Researcher: The target is a phosphopantetheine-binding protein from Streptomyces: EFGGGGGAGHEVTSLMGSAPDFGAAVGGREPAGERESAVCAAMAEVLSLPRIGADDDFFALGGDSIVTVRLAGVLRAGGWEAAPRDVFRHRTAAGLAAVLRRRGTSTPAAGGRDGG

The starting design is a 76-residue minibinder: SDEDLTDEELYKKIKKLADKLFRRLDALEKGDDEDEDRKRKIDQVLDNLADILRKTDDPREIYRRLKKMVDEVENN

A model of the two together, with the target as the first chain:
């Protein structure tokens, strides 16, 4: 085994990939559209999961009051209007995406902070 | 005393306070209660908490700030 070998256990990866998958949201509905995609990505991030289906129950997957507030913060950093109470009302990415709105601020076209 | 708490104990206390805020907000929204000032104050605490959580992962700092804000809303 050299340092250049990298993960020589390709057979091991295959075996682990064949095991029943009860830790990932494999059966969850794929997000549709920009809003559901953004919410699913943010929910997966705050829950430390690889992915979340659009109809998965955020709170059943480990969401709670604190994780909800973190989710609102992540969505706001991504340019969305997301009040914690609105996030708390919606158990799924689909539900939250339906009420999610872009803030009126777009990505700055000019690179510099100077002048503006 | 609170300064001697473990991180796990602090996170439990933080969660308990956040749960209380959301339960109170839900109760105010479902009732015909016109205490809009309290709703606004609770919303502000939750907004501030979101900012705190983005700036630090230190449960002692989070708890101290959250408890202070909650006490102000509940005790006026």
């Amino acid at each position: 085994e050299f340092g250049g070998g990298g993960g020589a256990g390709h057979e091991v990866t295959s075996l682990m990939g064949s095991a029943p998958d009860f830790g990932a949201a494999v059966g969850g509905r794929e997000p549709a559209g920009e809003r559901e995609s953004a919410v699913c990505a943010a929910m997966a991030e705050v829950l430390s999961l690889p992915r979340i289906g659009a109809d998965d129950d955020f709170f059943a997957l480990g969401g709670d009051s604190i994780v909800t507030v973190r989710l609102a913060g992540v969505l706001r950093a991504g340019g969305w209007e997301a009040a914690p109470r609105d996030v708390f009302r919606h158990r799924t990415a689909a539900g939250l995406a339906a009420v999610l709105r872009r803030r009126g601020t777009s990505t700055p076209a000019a690179g510099g902070r100077d002048g503006g | 005393s609170d300064e001697d708490l473990t991180d796990e104990e602090l996170y439990k206390k933080i969660k308990k306070l956040a749960d209380k805020l959301f339960r109170r907000l839900d109760a105010l929204e479902k009732g015909d209660d016109e205490d809009e000032d309290r709703k606004r104050k609770i919303d502000q605490v939750l907004d501030n908490l979101a900012d705190i959580l983005r700036k630090t992962d230190d449960p002692r700092e989070i708890y101290r700030r959250l408890k202070k804000m909650v006490d102000e809303v509940e005790n006026n």

Where do they meet?

Modeller: Every structure and binding outcome here is computed rather than measured. The binder's first two helices cover a mostly helical site. On helix 1, I14, K15, A18 and D19 meet the target's D64 to I66 stretch, while F22 sits against target S65, V69, P84 and F88. On helix 2, L46, L49, L53 and R54 cover target P84, V69, R70 and G73. Binder E29, D43 and D47 form salt bridges with target R89, R85 and R76, respectively.

Researcher: What happens with E34→A and R54→M in the binder?

Modeller: Predicted binding is greatly reduced. Both sit on helix 2, where E34 has no stable target contact and R54 rests on target G73. The candidate cannot be placed reliably, so contacts do not explain the loss. The starting sequence remains the working design.

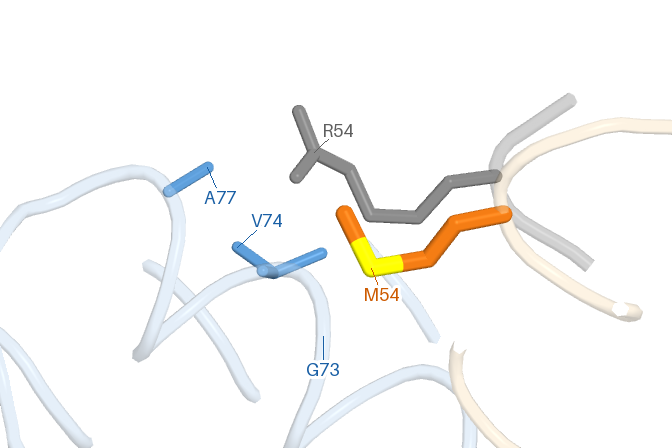
R54→M is overlaid on the earlier pose near target G73, V74 and A77, with the old side chain gray, the new one orange and target residues blue. Dashes in these pictures mark polar contacts in a single prediction; the text counts only contacts that most of the models share.

Researcher: And K15→N with D19→Y, on helix 1?

Modeller: The modelled interface deteriorates sharply, leaving no dependable pose. In the working design, K15 lies against target D64 and D19 hydrogen-bonds to target S65. A bulky tyrosine may be unable to reproduce aspartate's bond, though either substitution could be responsible.

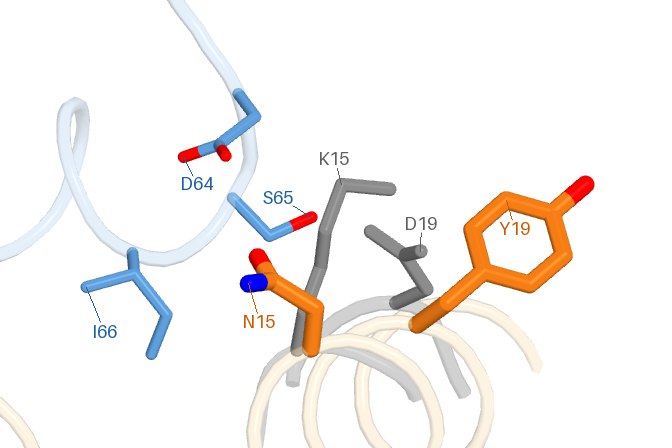
K15→N and D19→Y are overlaid on the earlier pose beside target D64, S65 and I66.

Researcher: How about I14→Q, F22→W, D43→E and A50→F?

Modeller: Predicted binding falls steeply. W22 keeps phenylalanine's partners, adds target T68 and hydrogen-bonds to the target's S65 backbone. F50 rests on target G73. However, polar Q14 only grazes target I66, and E43 keeps its salt bridge to target R85 but loses the packing. Those losses may outweigh the additions.

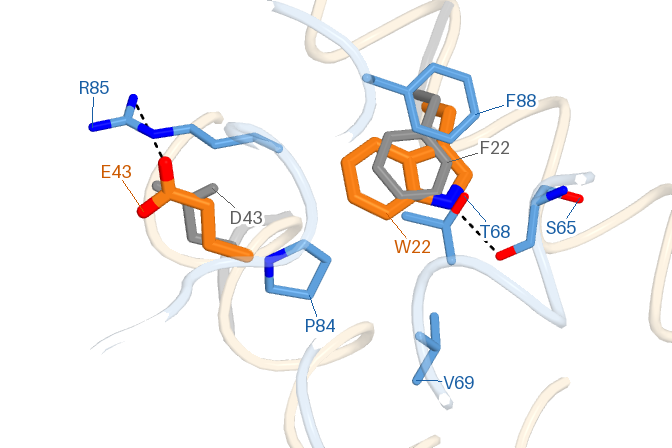
F22→W and D43→E appear with target S65, T68, V69, P84, R85 and F88.

Researcher: What do K15→M and D57→N give?

Modeller: Much weaker predicted binding. Both remove a charge: K15 lies beside target D64, and D57, in a binder loop, brushes target R70. With no trustworthy pose for the candidate, it is unclear whether charge is the reason.

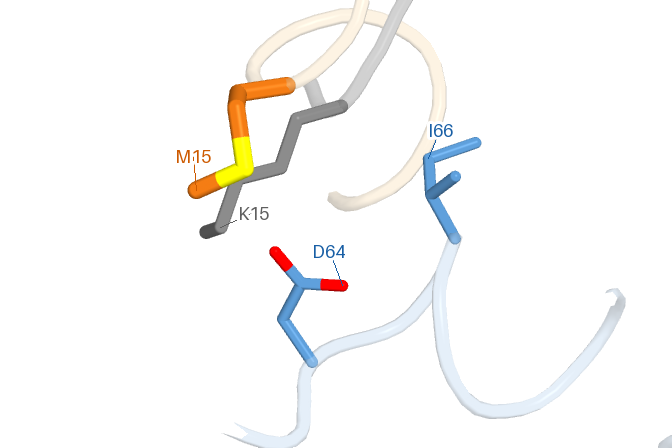
K15→M is superimposed on the earlier pose near target D64 and I66.

Researcher: Consider K15→R, D19→S, F22→N and L49→P.

Modeller: The modelled interface deteriorates severely, and no reliable arrangement emerges. Asparagine replaces the ring spanning target V69, P84 and F88, while proline replaces a leucine touching target V69. Proline also lacks the backbone hydrogen-bond donor that a helix uses, so both packing and fold may suffer.

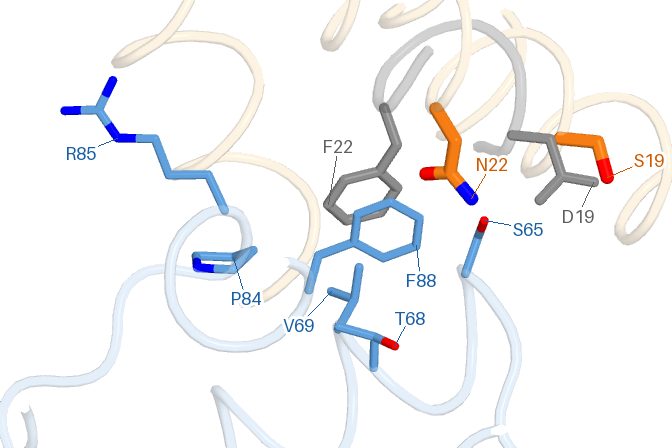
F22→N and D19→S are overlaid on the earlier pose near target S65, V69, P84 and F88.

Researcher: What about A18→L with F22→H?

Modeller: Predicted binding is reduced. L18 reaches target V69 as well as S65 and I66, and binder Y11 and K15 gain contact with target I66. But H22 retains only target F88. The smaller, more polar ring probably covers this largely nonpolar patch less well, although its effect is not isolated.

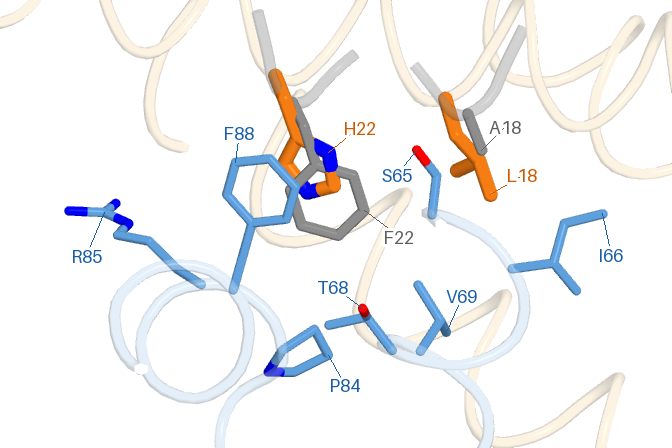
F22→H and A18→L are shown with target S65, I66, V69, P84 and F88.

Researcher: And D26→E, R54→M, P59→N and D71→E?

Modeller: The modelled interface improves, and all four enter the working design. M54 touches target V74 as well as G73, a surface that plausibly suits a flexible nonpolar chain. E26 skims target F88, while N59 and E71 on binder helix 3 make no lasting contact. Target I66 gains binder Y11 and K15 but loses A18. Since R54→M also appeared in the unfavorable pairing with E34→A, its accompanying substitutions evidently matter.

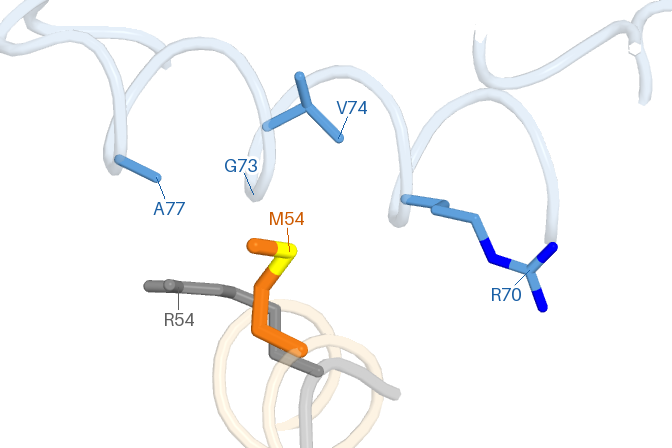
R54→M is shown beside target R70, G73, V74 and A77.

Researcher: From there, what do D19→S, F22→Y, E26→L and A50→L do?

Modeller: They greatly reduce predicted binding, and the pose becomes uncertain. They alter both D19's hydrogen-bonding group and F22's ring beside target S65, and remove the charge at binder position 26. They also enlarge A50, which lies just within reach of target V69, G73, R76 and P84. Crowding or a lost hydrogen bond could contribute.

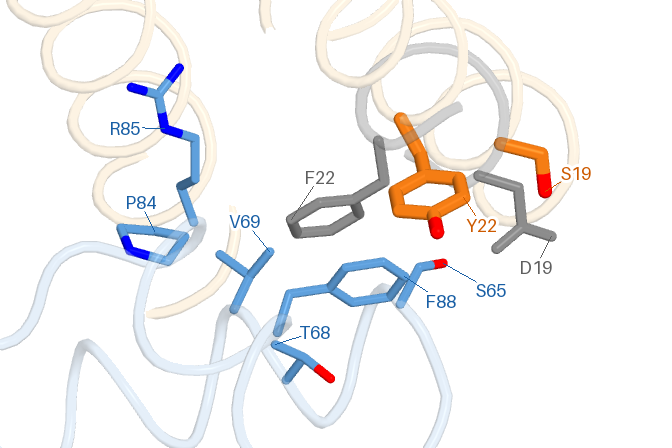
F22→Y and D19→S are superimposed on the earlier pose near target S65, V69, P84 and F88.

Researcher: How does A18→I, D51→Q, L53→F and M54→F fare?

Modeller: The modelled interface deteriorates markedly. I18 and F53 both reach target I66 and V69, but F54 loses target G73 and V74, and Q51 loses a faint contact with target R76. The binder shifts: its D43 pairs with target R76 instead of R85, and its contacts from K15 to target D64 and E29 to target R89 disappear. The added bulk may prevent the earlier seating.

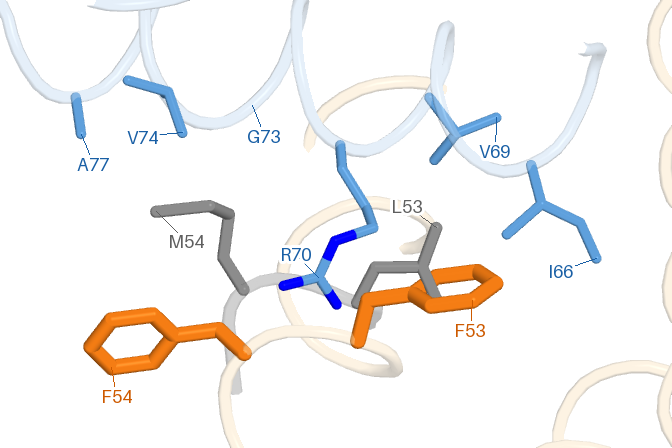
L53→F and M54→F appear with target I66, V69, R70, G73 and V74.

Researcher: What follows from L25→R and L53→I?

Modeller: A reduction in predicted binding. R25 still lies against target R85, but now brings two positive charges together. I53, branched closer to the backbone than leucine, keeps target V69 and loses R70. Repulsion and poorer reach are both plausible causes.

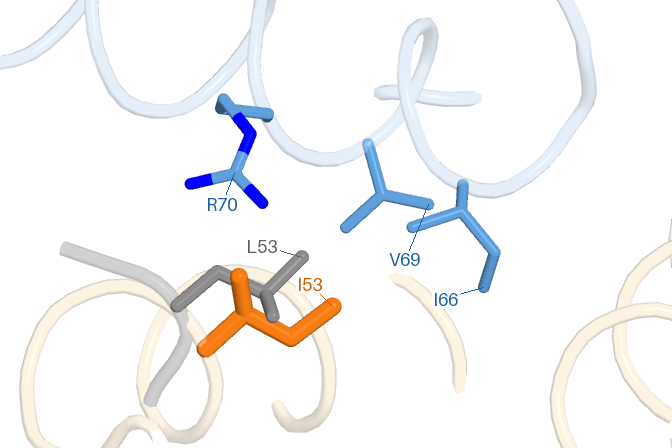
L53→I is shown near target I66, V69 and R70.

Researcher: And G31→A, D43→A, K55→Q and E72→D?

Modeller: Predicted binding is essentially unchanged, so the working design stays. A43 still touches target R85 without the salt bridge, and the other three positions have no stable target contact before or after. That bridge appears dispensable here, perhaps because water competes well for surface charges.

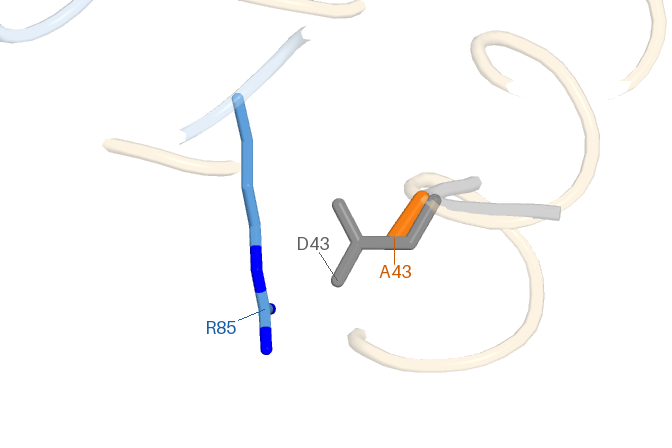
D43→A is shown beside target R85.

Researcher: What about I14→M with K39→A?

Modeller: Predicted binding is improved, and both are carried forward. M14 rests on target I66, as isoleucine did, while binder Y11 gains packing with target D64 and binder L53 with target I66. On helix 2, A39 removes a positive charge that grazed target R85. Methionine's flexibility may allow a closer fit, or losing lysine may ease repulsion; the pair does not separate these.

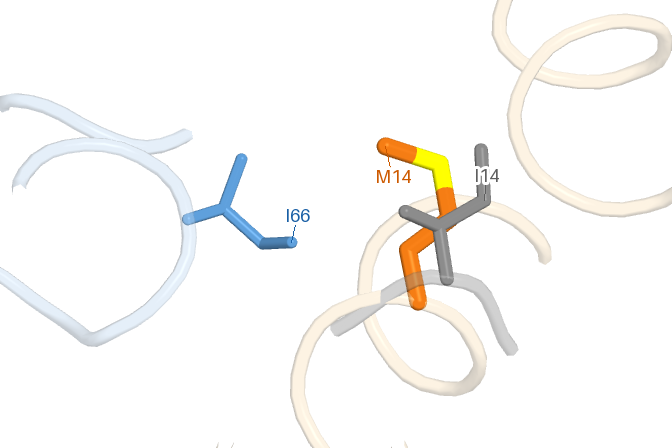
I14→M is shown beside target I66.

Researcher: Then M14→I with M54→D?

Modeller: The modelled interface deteriorates substantially. I14 still meets target I66, but D54 loses target G73 and V74. Binder Y11 also loses its packing against target D64, and K15 its backbone hydrogen bond with target S65. Short, charged aspartate seems poorly suited to methionine's patch, though the reversal at position 14 may contribute.

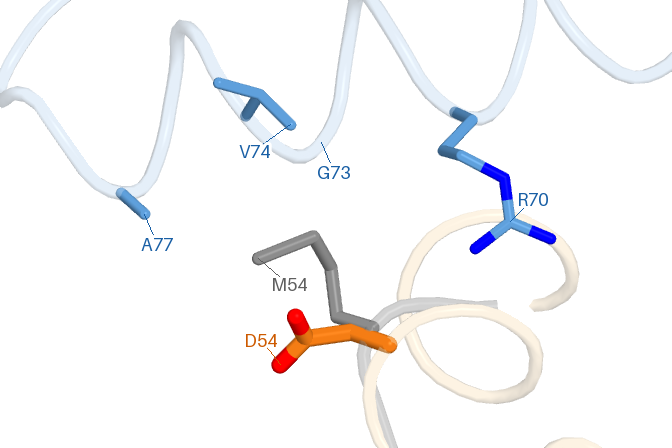
M54→D appears with target R70, G73, V74 and A77.

Researcher: How do D43→E and L53→F compare?

Modeller: Predicted binding is lower than the working design's. E43 preserves the packing and salt bridge with target R85, and F53 keeps target I66, V69 and R70. Binder Y11 loses its packing against target D64. The contacts explain little, though a rigid ring might disturb the fit nearby.

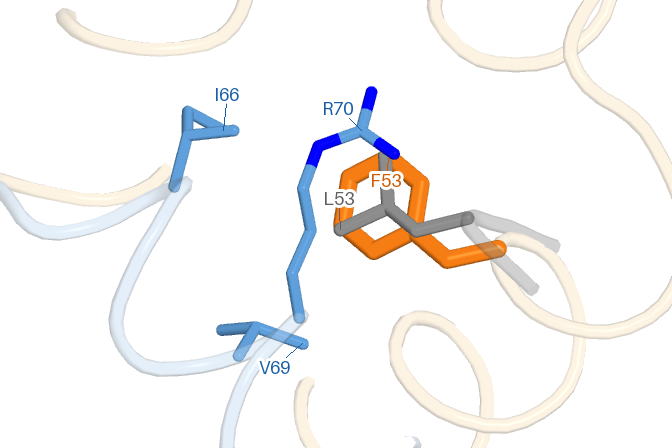
L53→F is shown against target I66, V69 and R70.

Researcher: Take Y11→T, E29→T, L49→M and L53→I.

Modeller: Predicted binding drops sharply. T11 loses tyrosine's hydrogen bond to target D64 and its packing against target D64 and I66. T29 gives up salt bridges to target R85 and R89. M49 keeps target V69, but I53 no longer reaches target I66. Thinner coverage of that exposed isoleucine is one plausible cause.

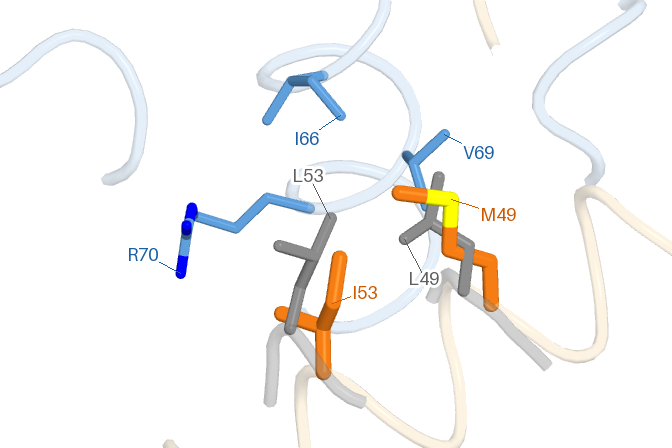
L53→I and L49→M appear with target I66, V69 and R70.

Researcher: What happens with E29→P and D57→R?

Modeller: Predicted binding holds about level, and neither is adopted. P29 loses the salt bridges to target R85 and R89, while R57 replaces a bridge to target R70 with a nearby like charge. The contacts do not explain this tolerance, but it suggests that these charge pairs contribute little.

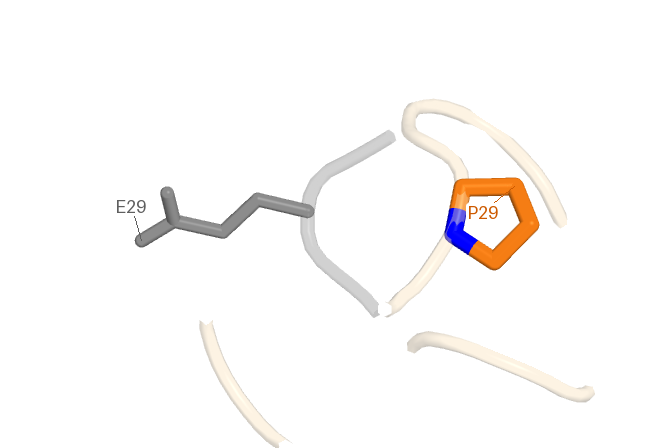
E29→P is shown with the old binder overlaid on the new pose and no target residue near enough to draw.

Researcher: And K12→E, F22→Y, E29→R and L53→Y?

Modeller: The modelled interface deteriorates greatly. Y22 retains only target F88, R29 approaches the like-charged target R89, Y53 keeps leucine's partners, and position 12 stays out of contact. Binder D47 and D51 gain interactions with target R76, and A50 with target P84, but binder Y11, L25 and M54 lose packing against target D64, R85 and V74, respectively. Y22's hydroxyl may fit poorly in the nonpolar patch, though it cannot take sole blame.

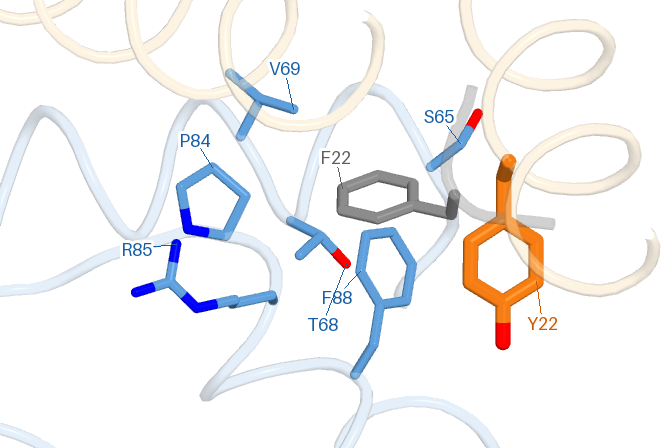
F22→Y is shown with target S65, T68, V69, P84, R85 and F88.

Researcher: What about K12→W with K15→L?

Modeller: There is no appreciable change in predicted binding, so the working design stands. W12, like the lysine, makes no stable contact. L15 lies against target D64, S65 and I66, without the earlier backbone hydrogen bond. Position 15 therefore seems able to do without a positive charge in this setting.

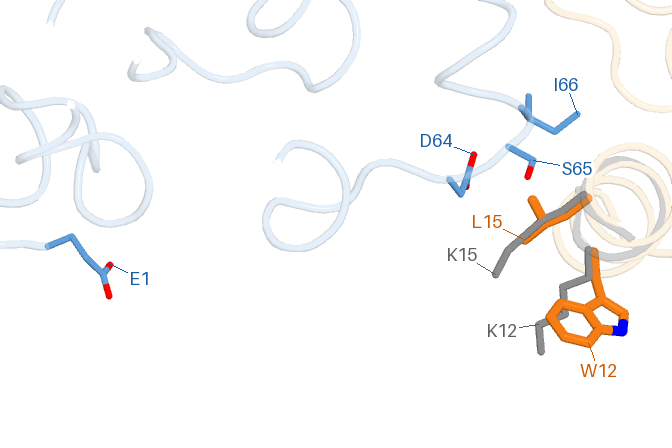
K15→L and K12→W appear with target E1, D64, S65 and I66.

Researcher: Which design is best overall?

Modeller: The one carrying I14→M, D26→E, K39→A, R54→M, P59→N and D71→E. Its interface is confidently modelled, and its predicted binding is far better than the starting design's. Its sequence is: SDEDLTDEELYKKMKKLADKLFRRLEALEKGDDEDEDRARKIDQVLDNLADILMKTDDNREIYRRLKKMVEEVENN

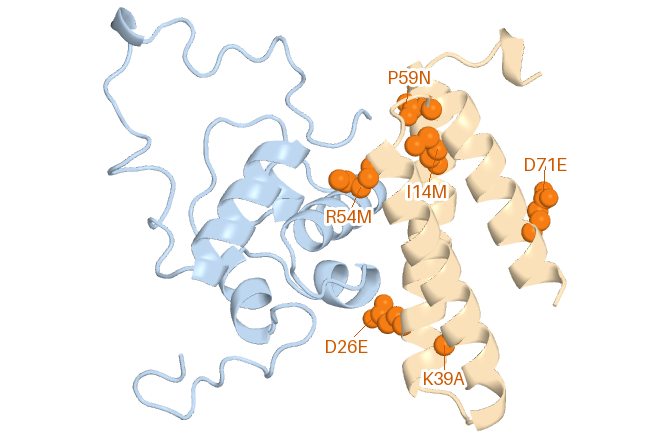
The whole final complex has the target in pale blue and the binder in pale orange, with side chains that differ from the start as orange spheres.

Researcher: So what does this target want from a binder?

Modeller: The predictions favor closely fitted, mostly nonpolar packing from two helices, although every candidate combines substitutions, so individual preferences are inferences. On helix 1, they favor phenylalanine at 22 across target V69, P84 and F88, with Y11, M14 and lysine or leucine at 15 around target I66. Binder Y11 and D19 add hydrogen bonds to target D64 and S65. On helix 2, the favored design has leucines at 46, 49 and 53, and flexible methionine at 54 over target G73 and V74.

Acidic binder residues complement the target's arginines, but the bridges from 29, 43 and 57 appear less important than the packing. The predictions disfavor candidates that replace binder F22, D19 or L53, shorten Y11, enlarge A18 or A50, put aspartate or phenylalanine at 54, introduce proline at 49, or place arginine at 25 beside target R85.